# Designing a nanobody against a SUKH-3 immunity protein

The target is a SUKH-3 immunity protein from Rothia, possibly a single domain of it.

Target sequence: MIFLPARVREVLDSSGYSHRYAVSDYELNEIKALYQKFGIAINDRVVELMGVVGDRVLEYRNGSIPARGDVPYEISFCLRDVLGKSAKTNILNTRAHISWYEERLHVSGLVPVAIMPSGPMTFYFDDQENIYGILDDLVLGYQGRSLWNSVVKLFDGHDTHVPISRP

Starting nanobody, numbered sequentially: EVQLQASGGGLVQPGGSLRLSCAASGIGDGLWLMSWYRQAPGKQREVVATIFNSGNTQYQDSVEGRFTISRDMAKNTVYLQMNSLKPEDTAVYFCNALVHNDRLRLYWGQGTQVTVSS

This is the structural model for those sequences.
């Protein structure tokens, strides 16, 4: 039984999912199969996350939103967008590419979980249940130290700049 | 087209101060954050300070308390006030901006040299 924070329920409601918070078993199995197809190992915490947000596009507002028009962020947990429709996207999610960031961030178990549809930032979930938004040298951390705390940090725009450590 | 122009570098004695400026043009309303990075010879480029659209700021541990990032919203200009400078602060300093107009893009300015030596 998953207890969802009020903030997560609020974002789901405003994104058009108020009728059903949980992703169906069928949809979740398709998500697991897609990770397996790309050779990406996932754990129970990734499964729990995707059981709520999987294959969904969510809109949220936070203090980091640009001033003009109060445009909300969109984040897509649609795994086909995340894991790629092109060779370039596939390379970005290869074991070697992910390991490069794991080494520099001093983290393990990075799994791609979301992408910002209007840009190339990809979001990863790690073994410590933290979220990282990655775009080249720019790494934004959402380090709640637990799954739903990290998701709340993401939705609230509690961004932190995480330095990439030296080799 | 977004352009970033960093300036204000120079030679200064240990304990001295410098103020860097990064003027952004073509940004529009989509500025998410601006950061200062630095790169010393033979080392990787590292983030020094960041200011977010919300006004929130963040600093690398080695500069916190000595450096202050600030923003002039009317001019789309970000400043880095560097006090109590040390030889290890010697580097080329770069600014960047994460901008969300039609799409999300990361833009880099040209570097400005800061040298701290006797």
């Amino acid at each position: 039984m998953i207890f969802l924070p009020a903030r997560v329920r609020e974002v789901l409601d405003s994104s058009g999912y108020s009728h059903r918070y949980a992703v169906s078993d069928y949809e979740l199995n398709e998500i697991k199969a897609l990770y397996q197809k790309f050779g990406i190992a996932i754990n129970d915490r990734v499964v729990e996350l995707m059981g709520v947000v999987g294959d969904r596009v969510l809109e949220y507002r936070n203090g980091s939103i640009p001033a003009r028009g109060d445009v909300p962020y969109e984040i897509s947990f649609c795994l086909r967008d995340v894991l790629g429709k092109s060779a370039k996207t596939n390379i970005l999610n290869t074991r070697a590419h992910i390991s490069w960031y794991e080494e520099r961030l001093h983290v393990s178990g990075l799994v791609p979980v979301a992408i910002m549809p209007s840009g190339p930032m990809t979001f990863y979930f790690d073994d410590q249940e933290n979220i990282y938004g990655i775009l080249d040298d720019l790494v934004l951390g959402y380090q709640g130290r637990s799954l739903w705390n990290s998701v709340v940090k993401l939705f609230d725009g509690h961004d932190t700049h995480v330095p990439i450590s030296r080799p | 087209e977004v352009q970033l122009q960093a300036s204000g570098g120079g030679l200064v004695q240990p304990g001295g101060s410098l103020r860097l400026s990064c003027a952004a043009s073509g940004i529009g309303d989509g500025l998410w954050l601006m950061s200062w990075y630095r790169q010393a010879p033979g080392k990787q480029r590292e983030v020094v300070a960041t200011i977010f659209n919300s006004g929130n700021t963040q600093y690398q541990d080695s500069v916190e308390g000595r450096f202050t990032i600030s923003r002039d919203m009317a001019k789309n200009t970000v400043y880095l006030q560097m006090n109590s400078l040390k030889p290890e602060d010697t580097a080329v300093y770069f600014c960047n901006a994460l901008v969300h107009n039609d799409r999300l893009r990361l833009y880099w300015g040209q570097g400005t040299q800061v040298t701290v030596s006797s």

All structures and changes in binding described here are computed predictions, not laboratory measurements.

## The CDR3 loop

Round 1. Binder Leu104 makes a backbone-to-backbone hydrogen bond with target Ser118. What does L104I do?

Prediction: The modelled interface improves, and this becomes the parent sequence, the design that swaps are made on and compared with. Ile104 keeps the bond and adds packing against target Met116 and Gly119, so its branched shape may suit this loop.

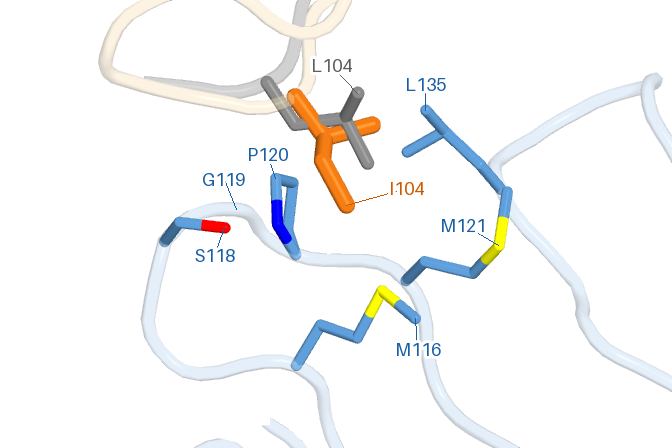
L104I near target Met116, Ser118 and Gly119, with the old side chain gray, the new one orange and target residues blue. Here and below, any dashes link polar atoms that lie close in one sampled model; the text counts only contacts that most of the models share.

Round 2. Binder His100 contacts target Arg68 and Tyr73 and hydrogen-bonds to Ser118, on which binder Arg103 also rests. How does H100Y/R103Y fare?

Prediction: It outperforms the parent in silico and replaces it. Tyr100 packs against target Tyr73 and Met116 and hydrogen-bonds to the Glu74 backbone, while Tyr103 stays on Ser118. Binder Ile104 loses its backbone bond. Tyrosine's reach at position 100 may help, but neither swap is tested alone.

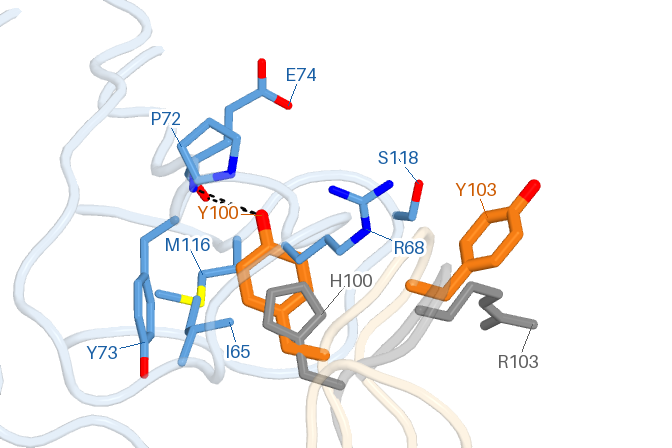
H100Y/R103Y beside target Tyr73, Glu74, Met116 and Ser118.

## Around target Leu138 and His161

Round 3. Binder Ser35 grazes target His161, and binder Leu98 packs against target Met121 and Leu138. What follows from S35T/L98R?

Prediction: The modelled interface deteriorates sharply, leaving no reliable pose. A charge on this hydrophobic patch is a likely cause, though Thr35 may contribute.

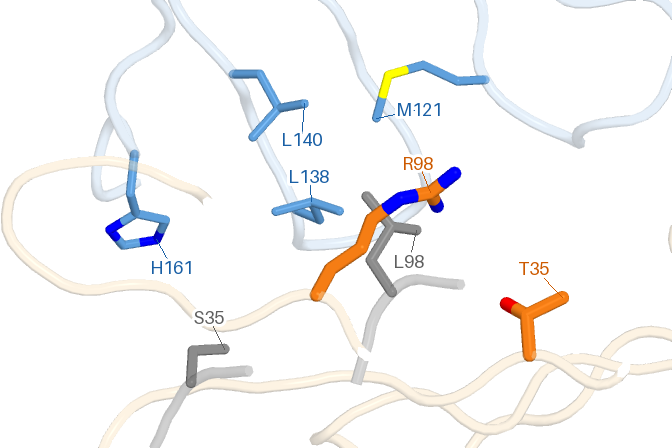
S35T/L98R with target Met121, Leu138 and His161.

Round 4. Binder Leu106 sits against target Leu135 and Leu138. What is the effect of L106M?

Prediction: The swap is predicted to destabilize the complex severely, and the binder cannot be placed with confidence. Methionine is also hydrophobic, so leucine's branched shape probably matters.

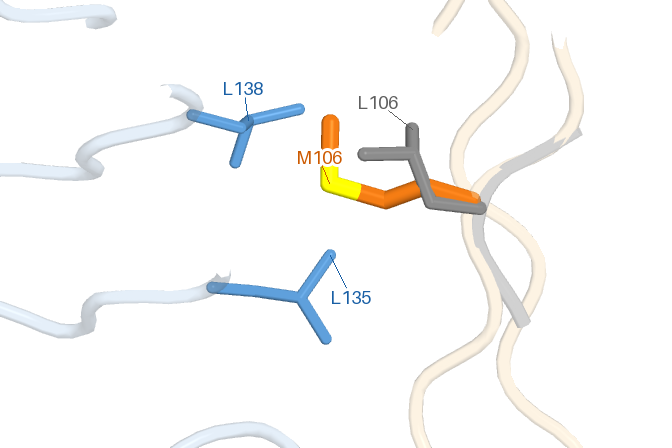
L106M laid onto the parent's pose, by target Leu135 and Leu138.

Round 5. Binder Leu33 lightly brushes target Leu138 and Leu140, while binder Leu106 still meets Leu135 and Leu138. How does L33I/L106A compare?

Prediction: It underperforms badly in silico, with no dependable binding mode. Alanine would be too short to preserve the packing at 106, although Ile33 could share responsibility.

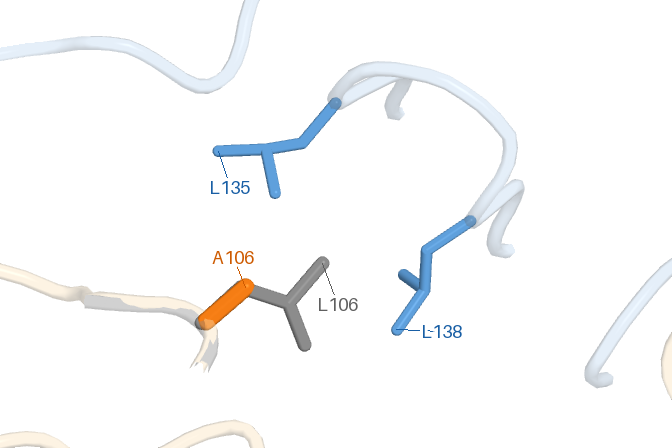
L106A laid onto the parent's pose, by target Leu135 and Leu138.

## CDR2 and CDR1

Round 6. Binder Phe52 lies along target Asp159, Thr160 and His161. What happens with F52H?

Prediction: The modelled interface deteriorates. His52 hydrogen-bonds to target Asp159 but gives up the packing, and binder Trp32 stops packing on that aspartate too. The new bond apparently cannot replace phenylalanine's broad nonpolar face.

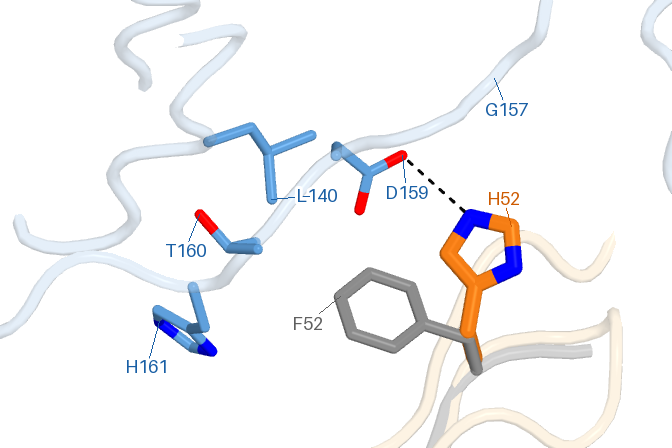
F52H beside target Asp159, Thr160 and His161.

Round 7. Binder Leu31 skims target Ser64 and Pro66, and binder Ile104 presses on target Met116. Where does L31Y/I104T lead?

Prediction: It falls far below the parent in silico and yields no trustworthy pose. Polar threonine may suit the methionine contact poorly, but its effect cannot be separated from that of Tyr31.

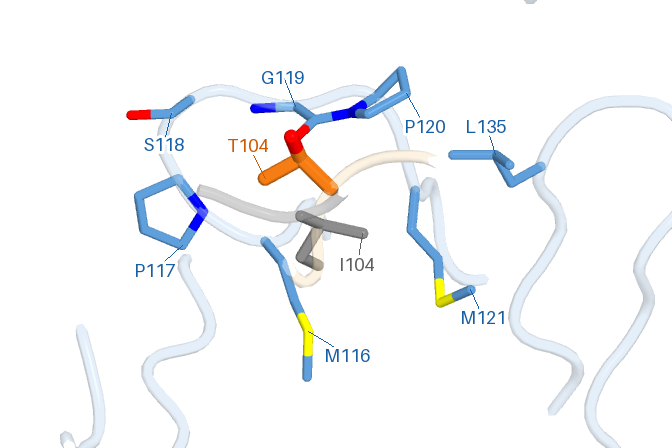
I104T laid onto the parent's pose, near target Met116, Pro120 and Met121.

Round 8. Binder Ser35 only just reaches target His161, while binder Phe52 covers target Asp159 through His161. What about S35K/F52W?

Prediction: Strong destabilization is predicted, and the pose is uncertain. Both side chains grow, so crowding around target His161 is plausible, and lysine adds a charge that may be hard to bury.

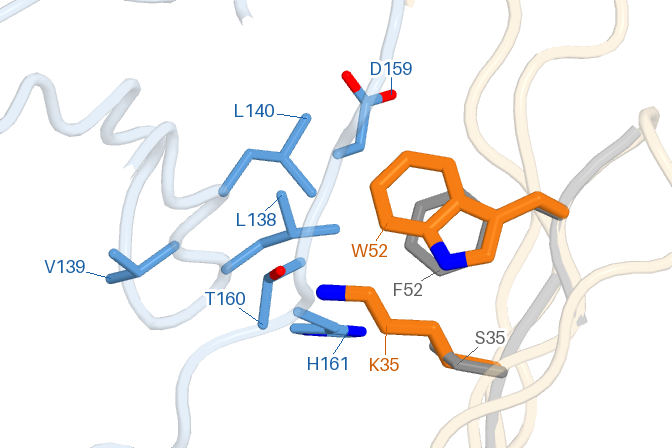
S35K/F52W laid onto the parent's pose, near target Asp159, Thr160 and His161.

Round 9. Binder Leu31 has marginal contact with target Ser64 and Pro66, as binder Ser35 does with His161. How does L31Y/S35E perform?

Prediction: It underperforms in silico. Glu35 hydrogen-bonds to target His161, and Tyr31 merely grazes Ile65. The binder shifts, and its Tyr37 loses hydrogen bonds to target His161 and the Asp137 backbone. The new bond may come at the expense of established ones.

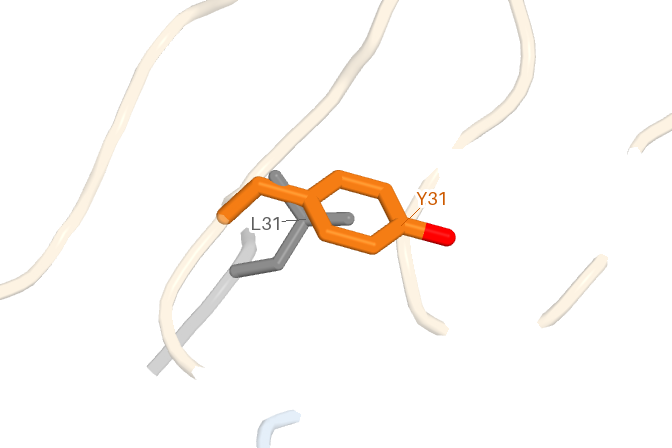
L31Y, with no target residue close enough to be drawn.

## CDR3 and the patch around target Met116

Round 10. Binder Asp102 hardly contacts target Ser118, and binder Ile104 rests on Met116. What does D102P/I104L do?

Prediction: The pair is predicted to stabilize the complex and is carried forward. Leu104 now packs against target Pro120 and Met121. Pro102 only brushes target Arg68, but binder Asn101 gains packing there. Proline may stiffen the loop in a useful shape, though neither swap is isolated. Given round 1, the preferred residue at 104 may depend on its neighbors.

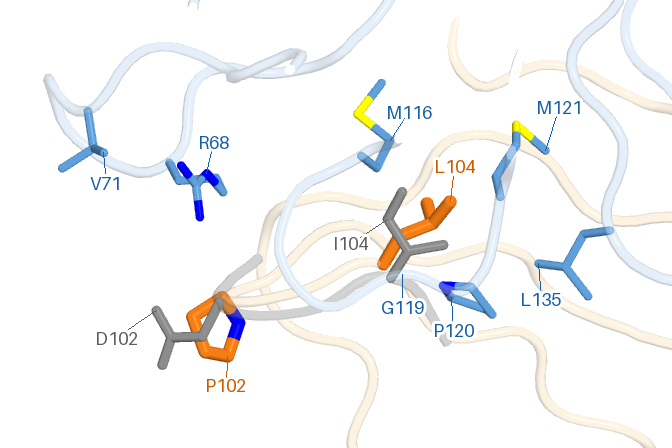
D102P/I104L with target Arg68, Pro120 and Met121.

Round 11. Binder Tyr100 packs on target Tyr73 and bonds to the Glu74 backbone, while binder Tyr103 leans on Ser118. What results from Y100F/Y103F, which removes both hydroxyls?

Prediction: The modelled interface deteriorates. Both rings keep their packing, and the Phe100 backbone bonds to target Arg68, but the bond to Glu74 disappears. That loss is the likeliest explanation.

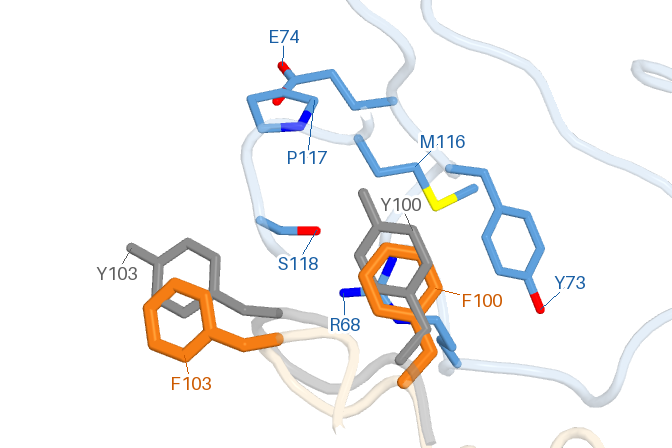
Y100F/Y103F near target Arg68, Tyr73, Glu74 and Ser118.

Round 12. Binder Tyr103 touches target Ser118, and binder Leu104 touches Pro120 and Met121. How does Y103F/L104V compare?

Prediction: It performs about equally in silico, so the parent stays. Phe103 remains on target Ser118, Val104 packs on Met116 instead, and binder Leu98 picks up Met121. The hydroxyl at 103 seems dispensable, which points to position 100 as the main source of the loss in round 11.

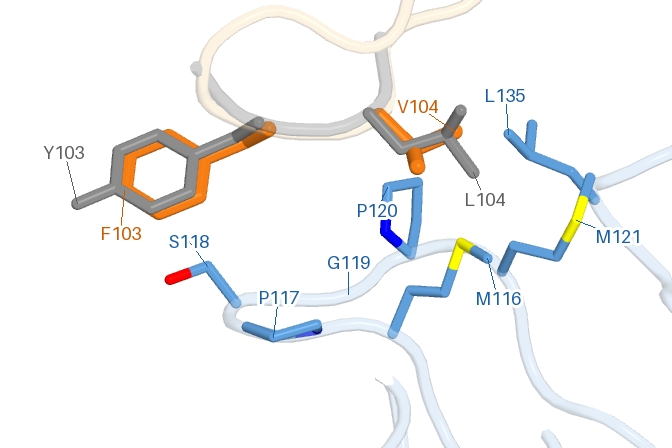
Y103F/L104V with target Met116, Ser118, Pro120 and Met121.

Round 13. In CDR1, binder Trp32 packs against target Ile65, Met116, Leu140 and Asp159, and hydrogen-bonds to the aspartate. What is the effect of W32R?

Prediction: The swap is predicted to destabilize the complex greatly, and no convincing pose emerges. Arginine could in principle pair with Asp159, but it probably cannot replace the indole ring in such a hydrophobic site.

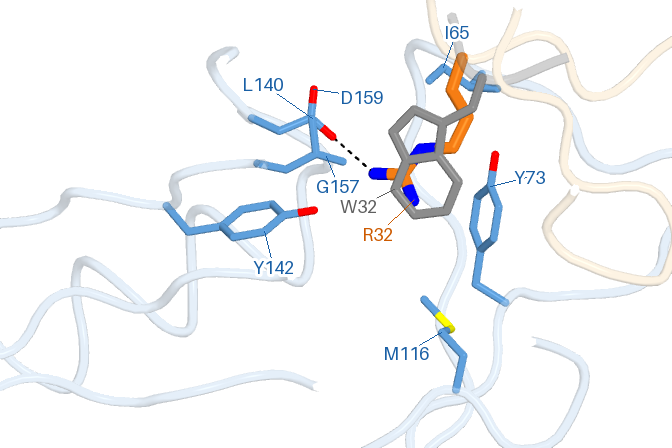
W32R among target Ile65, Met116, Leu140 and Asp159.

Round 14. Binder Tyr100 engages target Tyr73 and the Glu74 backbone. What does Y100I do?

Prediction: It underperforms by a wide margin in silico. Ile100 packs against target Pro66 and Tyr73 but makes no bond to Glu74, and binder Asn101 loses its packing on Arg68. Hydrophobic contact alone appears insufficient here.

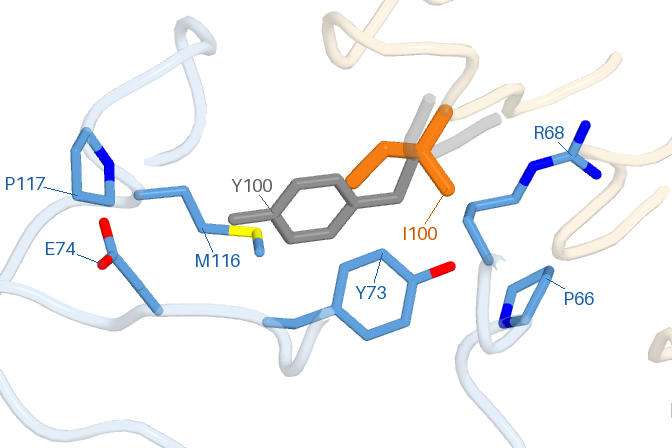
Y100I near target Pro66, Arg68, Tyr73 and Glu74.

Round 15. Binder Pro102 brushes target Arg68, and binder Leu104 nestles against Pro120 and Met121. How does P102L/L104Y fare?

Prediction: The modelled interface deteriorates drastically, without a credible pose. The loop may lose proline's restraint, tyrosine may be too bulky, or both.

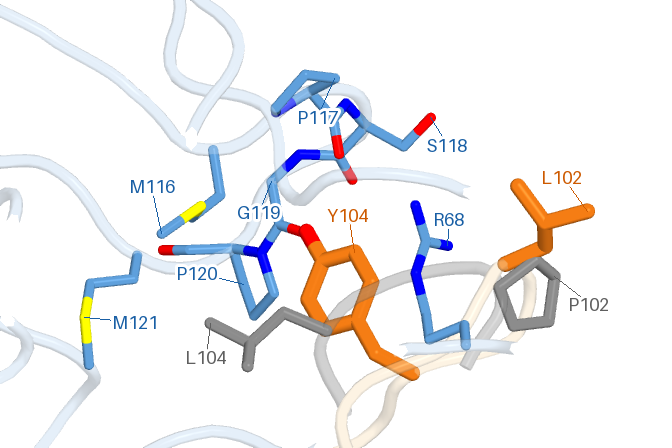
P102L/L104Y laid onto the parent's pose, near target Arg68, Pro120 and Met121.

## What the target asks of a binder

The best design comes from round 10 and carries H100Y/D102P/R103Y, with position 104 back to leucine. It far outperforms the start in silico, and its interface is predicted with confidence.

Final sequence: EVQLQASGGGLVQPGGSLRLSCAASGIGDGLWLMSWYRQAPGKQREVVATIFNSGNTQYQDSVEGRFTISRDMAKNTVYLQMNSLKPEDTAVYFCNALVYNPYLRLYWGQGTQVTVSS

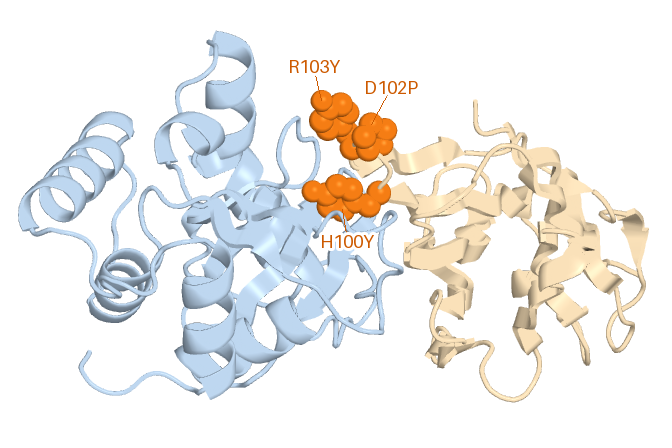
The final complex, with the target pale blue, the binder pale orange and side chains that differ from the start as orange spheres.

The predictions favor binder aromatics matched to their sites: tryptophan at 32 among target Ile65, Met116 and Leu140, phenylalanine at 52 along Asp159 through His161, and tyrosine at 100, reaching past Tyr73 to the Glu74 backbone. They favor leucine at binder 106 against target Leu135 and Leu138, and a medium aliphatic side chain at 104. Binder position 103 appears to accept tyrosine or phenylalanine, and proline at 102 may support the loop.

Binder Tyr37 and Thr50 hydrogen-bond to target His161, and binder Arg45 forms a salt bridge with Asp137, though none of them is varied here.

The predictions argue against charges at binder 32 and probably 98, and against trading established packing for a new hydrogen bond. Enlarging binder Ser35 also looks unfavorable, although it is only ever changed alongside another swap.